# Binding the C-terminal domain of a leukotriene A4 hydrolase/aminopeptidase family protein

A phenylalanine sits in a loop between two helices of the target, with leucines on one side and a threonine on the other, so that oily and polar surfaces meet around it. The target is a peptidase M1 leukotriene A4 hydrolase/aminopeptidase C-terminal domain-containing protein from bony vertebrates, and the binder is a 65-residue miniprotein. All structures and binding effects here are computed, not measured.

Target: MQNYVTFHGCGKIVPDQLVLLLDLLLEEKTFCAKTLQCLKKTYTLQEQDAEVRHRWCELVIKHKYTPSYKDVETFLLQDQAMGVYLYGELMVNEDARQQELAHRCFAAVRDQMDVSCVKVVGEMLF

Starting binder: DERSRIRRLISRVRESGSTSDIISFLRILIRELDAIVSSGDDDEDDEDIIEFILEAINPVLQLIA

That phenylalanine is the target's Phe31. The binder's helix 2 lies across it, while helix 3 runs toward the target's Phe7, Ile13 and Tyr43. Each candidate carries replacements in the binder and is compared with the parent, the best design so far.

## Helix 3 and the target's Ile13 loop

The first candidate changes Asn58 to Gln and Gln62 to Arg, and the calculation disfavors it. Gln58 still rests on the target's Ile13 and Tyr43 but lacks asparagine's hydrogen bond to Tyr43. Arg62 only grazes the loop where glutamine bonded to the backbone of the target's Gly11. Both longer side chains may overshoot their partners.

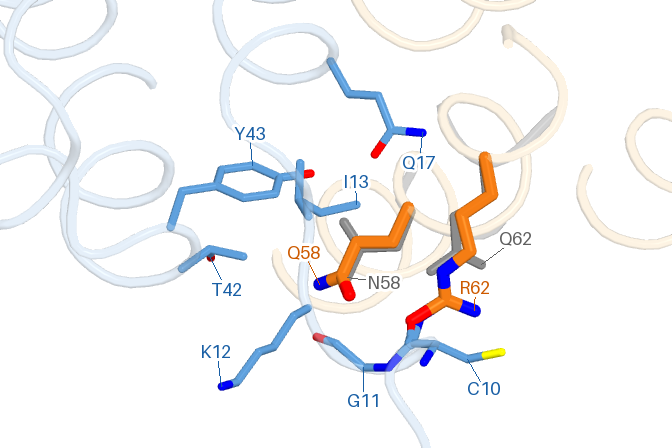
Gln62 to Arg and Asn58 to Gln near the target's Gly11, Ile13 and Tyr43, with old side chains gray, new ones orange and target residues blue. The close-ups each come from a single predicted structure, whose polar contacts are dashed; only those that persist from model to model count as bonds in the text.

With Ile57 to Thr and Leu61 to Phe, the predicted effect is neutral. Thr57 trades packing on the target's Leu21 for a hydrogen bond to Tyr43, which the binder's Asn58 gives up. Phe61 keeps leucine's contacts and also reaches the target's Tyr43, so gains and losses may cancel.

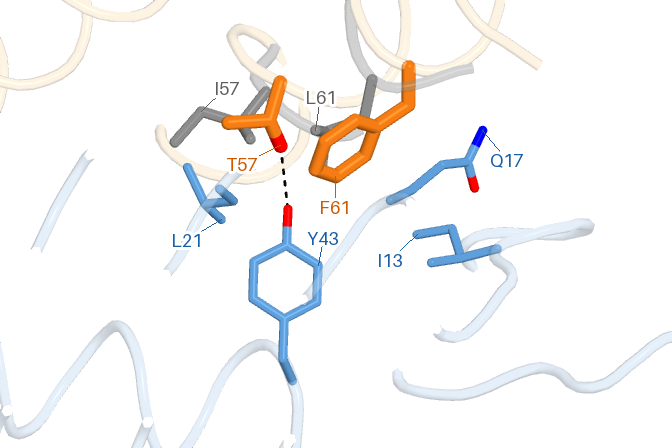
Leu61 to Phe and Ile57 to Thr beside the target's Ile13, Leu21 and Tyr43.

Ile57 to Phe with Gln62 to Leu is neither favored nor disfavored. Phe57 covers the target's Leu21 as isoleucine did. Leu62 cannot bond to the loop backbone but lies against the target's Cys10, Gly11 and Ile13, which may compensate.

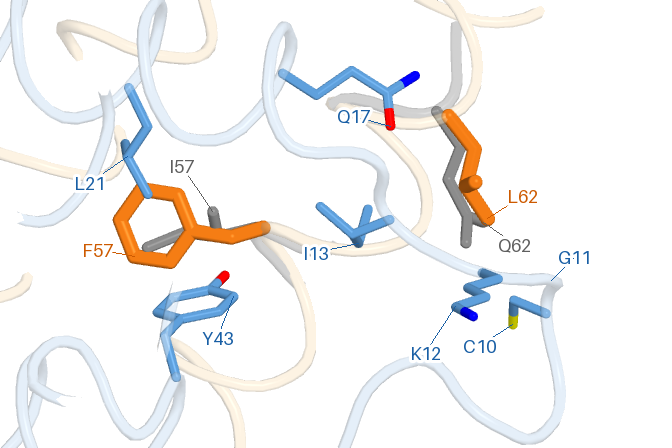
Gln62 to Leu and Ile57 to Phe near the target's Cys10, Ile13 and Leu21.

## The Phe31 loop and the edges of the site

For Ile23 to Thr and Asp34 to Glu, the predicted effect is strongly negative. No reliable bound arrangement emerges, so only the old contacts offer clues. Ile23 touches the target's Leu24, while Asp34 lies on Phe31 and hydrogen-bonds to Thr35 and the Cys32 backbone. Glutamate keeps the charge, but its extra carbon could spoil that geometry.

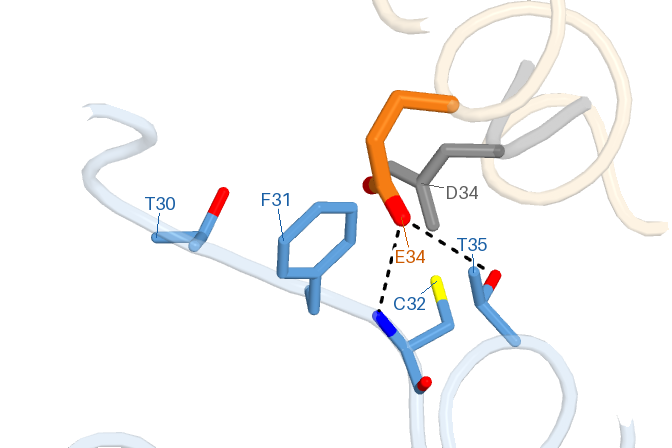
Asp34 to Glu by the target's Phe31, Cys32 and Thr35.

Changing Arg31 to Lys and Glu47 to Lys leaves the prediction about level. The old residues form salt bridges with the target's Glu28 and Lys34, respectively, and neither lysine keeps its bridge. These ion pairs appear dispensable, perhaps because water competes well for the charges.

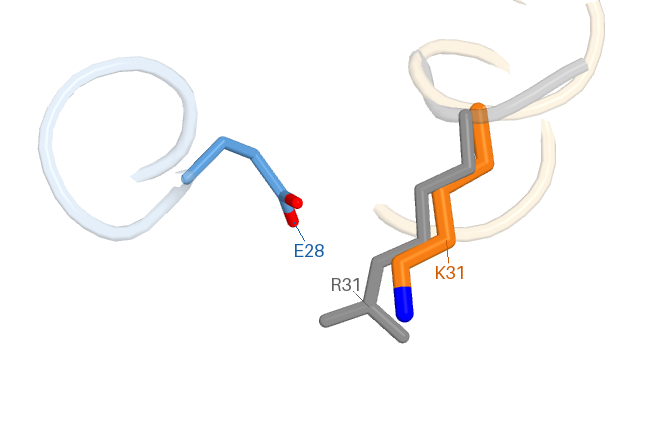
Arg31 to Lys beside the target's Glu28.

Leu26 to Met with Glu55 to Arg is strongly disfavored. Met26 still meets the target's Leu24, and Arg55 moves from the target's Phe7 to His8 and Cys10. The binder's Ile64 also loses its backbone hydrogen bond to the target's Gln17. The charge reversal is a plausible cause, though these contacts do not explain so large a drop.

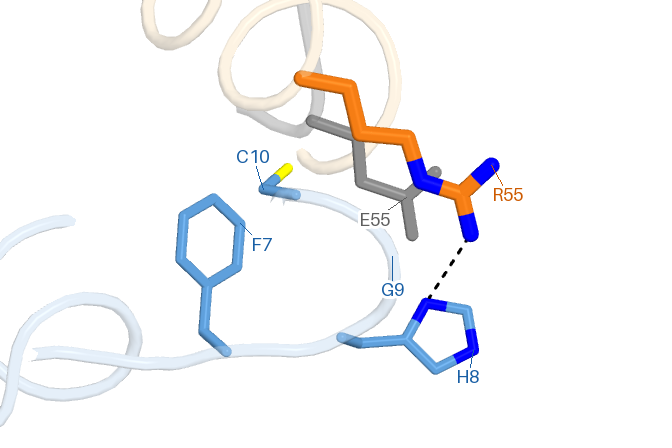
Glu55 to Arg near the target's Phe7, His8 and Cys10.

Asp34 to Ile, paired with Leu61 to Ser, has a large negative predicted effect. The model cannot place this binder with confidence. Isoleucine's side chain cannot make aspartate's hydrogen bonds, and serine is too small and polar to cover the target's Ile13 and Leu21 as leucine does. Either loss could be responsible.

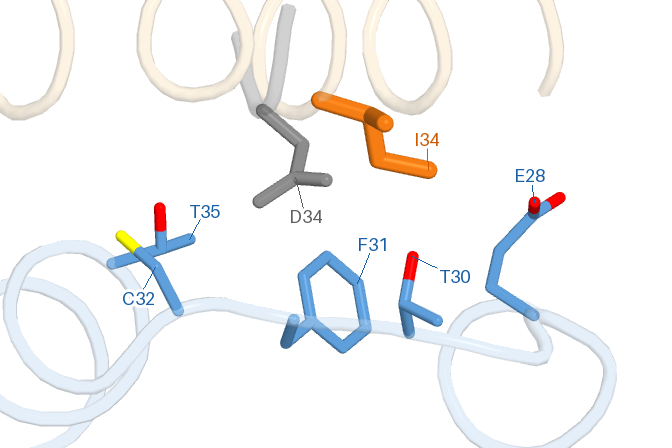
Asp34 to Ile by the target's Phe31, Cys32 and Thr35.

## The leucine face and its polar neighbors

The calculation is indifferent to Ile57 to Trp with Gln62 to Asn. Trp57 keeps the target's Leu21 and reaches Leu39, while the shorter Asn62 loses the bond to the target's Gly11. Position 57 seems to have room for a large ring, with no net predicted gain in this pairing.

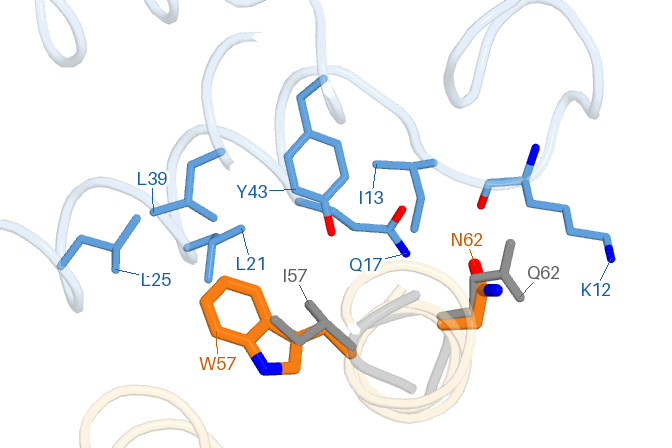
Gln62 to Asn and Ile57 to Trp near the target's Ile13, Leu21 and Leu39.

Ile23 to Met with Leu26 to Ala has a negative predicted effect. Both original residues press on the target's Leu24. Methionine still does, but alanine hardly reaches it, and the binder's Ile57 comes away from the target's Leu21. Thinner coverage of these leucines is a likely cost.

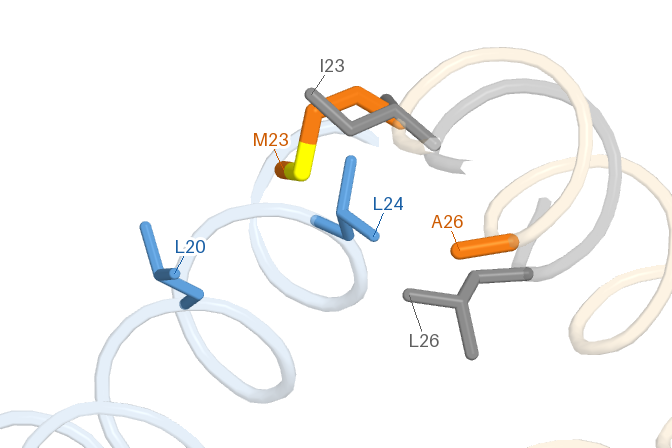
Ile23 to Met and Leu26 to Ala beside the target's Leu20 and Leu24.

Glu47 to Gln and Gln62 to Ser together make little difference to the calculation. The salt bridge to the target's Lys34 disappears again, and Ser62 is too short to hold the Gly11 loop. Neither interaction looks essential.

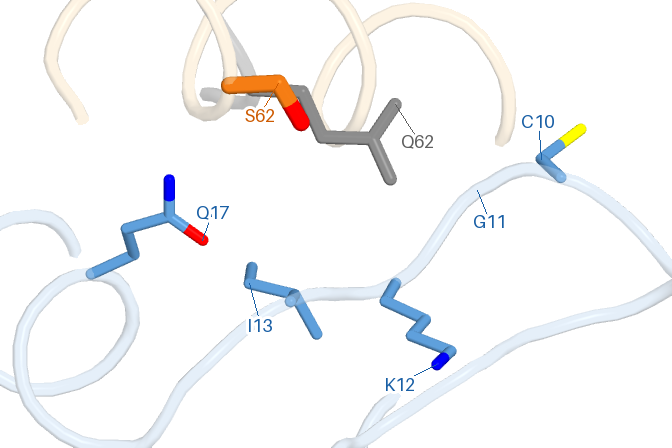
Gln62 to Ser near the target's Gly11, Ile13 and Gln17.

The predicted effect of Ile23 to Thr with Glu55 to Gln is also neutral. Thr23 stays on the target's Leu24 and Gln55 on Phe7, so position 55 apparently needs no negative charge. Because Thr23 is tolerated here, its earlier collapse alongside Glu34 points to the glutamate.

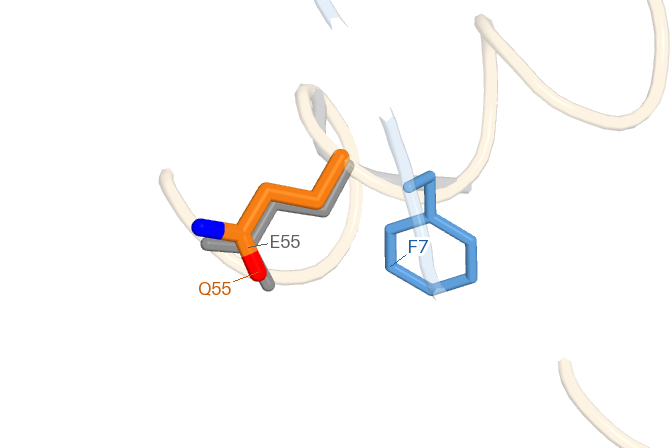
Glu55 to Gln against the target's Phe7.

The calculation disfavors Arg27 to Gln combined with Gln62 to His. Gln27 reduces the salt bridge with the target's Glu27 to a hydrogen bond. His62 bonds to the target's Cys10 backbone and Gln17, while the binder's Ile64 loses its own bond to Gln17. Since position 62 accepts several other residues, the lost ion pair is a reasonable but unproven suspect.

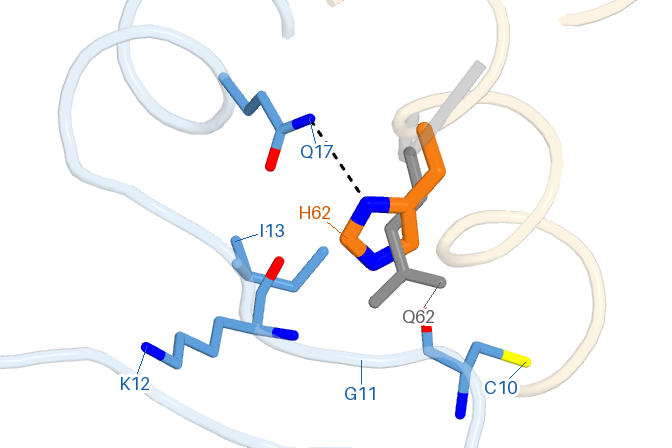
Gln62 to His near the target's Cys10, Ile13 and Gln17.

## The Cys38 patch and surrounding loops

Val37 to Tyr with Ser38 to Ala is favored by the calculation. Valine touches the target's Cys32 and Lys34, and the tyrosine ring extends that coverage to Thr35 and Cys38. The binder's Asp34 also settles against the target's Thr35. Ala38, like serine, only brushes the target's Cys32, so the ring is the likelier contributor, though it is not tested alone. This candidate becomes the parent.

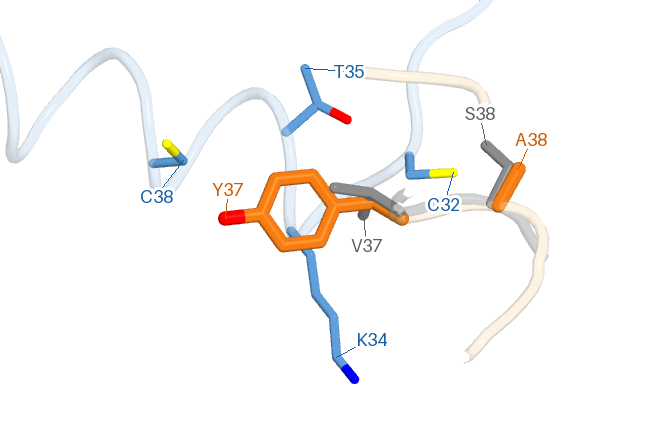
Val37 to Tyr and Ser38 to Ala by the target's Cys32, Lys34, Thr35 and Cys38.

From this parent, Arg31 to Leu and Tyr37 to Trp give essentially no predicted change. Leu31 swaps the salt bridge to the target's Glu28 for packing on Glu28 and Phe31. Trp37 leaves the target's Cys32 and reaches Val5. The binder shifts, and its Arg27 now pairs with the target's Glu28 instead of Glu27. The parent keeps Arg31 and Tyr37.

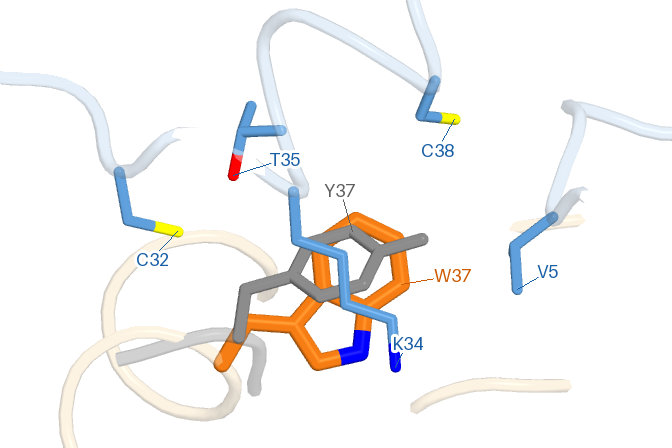
Tyr37 to Trp near the target's Val5, Lys34, Thr35 and Cys38.

With Glu51 to Asp and Pro59 to Ser, the predicted effect is positive. Glu51 has no lasting contact, and Asp51 only skims the target's Phe7 and His8. Ser59 gives up proline's contact with the target's Cys10, while the binder's Ile64 regains a backbone bond to the target's Gln17 that the parent lacks. The side-chain contacts explain little, but removing a proline may relax helix 3. Both replacements carry forward.

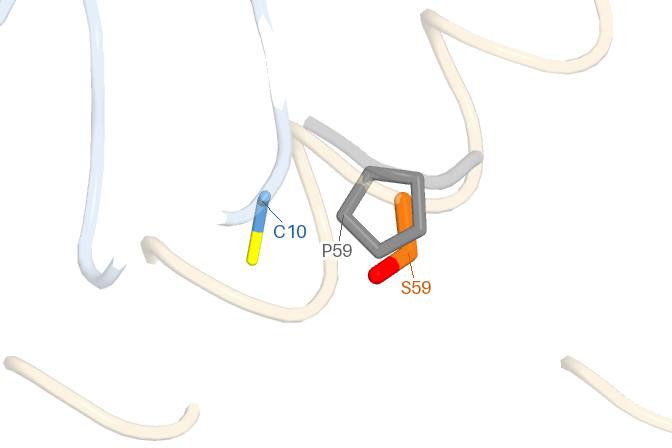
Pro59 to Ser near the target's Cys10.

Ile30 to Asn with Asp51 to Arg is heavily disfavored. Ile30 nests among the target's Leu21, Leu25 and Phe31, whereas asparagine retains only Phe31, and Arg51 finds no steady partner. The binder shifts, and its Leu33 leaves the target's Leu39. A polar amide in this oily hollow is the more probable cause.

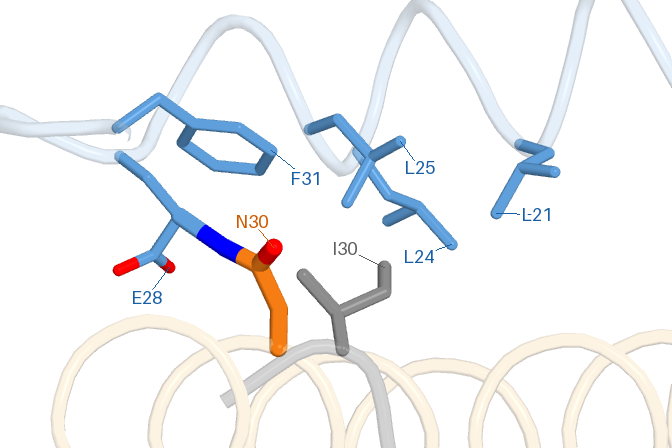
Ile30 to Asn among the target's Leu21, Leu25 and Phe31.

## What the target wants

The best design carries Val37 to Tyr, Ser38 to Ala, Glu51 to Asp and Pro59 to Ser. The calculation strongly favors it over the start and is confident of its interface.

Final binder: DERSRIRRLISRVRESGSTSDIISFLRILIRELDAIYASGDDDEDDEDIIDFILEAINSVLQLIA

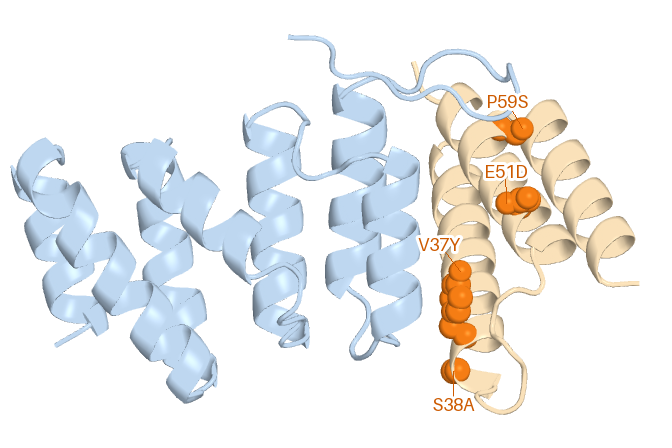
The final complex, with the target pale blue, the binder pale orange and side chains that differ from the start as orange spheres.

The predictions favor a hydrophobic center, with the binder's Ile30 against the target's Leu21, Leu25 and Phe31, Leu26 on Leu24, and a leucine or phenylalanine at 61 over Ile13 and Leu21. Beside it they favor short, well-placed polar groups: Asp34 for the target's Cys32 backbone and Thr35, and probably Asn58 for Tyr43. They also favor an aromatic ring at binder position 37, Arg27 near the target's glutamates, and serine over proline at 59, at least alongside Asp51.

Binder positions 31, 47, 57 and 62 accept varied side chains. Although every replacement is tested in a pair, the predictions argue against lengthening Asp34 or making it nonpolar, putting small or polar residues at 26, 30 or 61, and placing arginine at 55.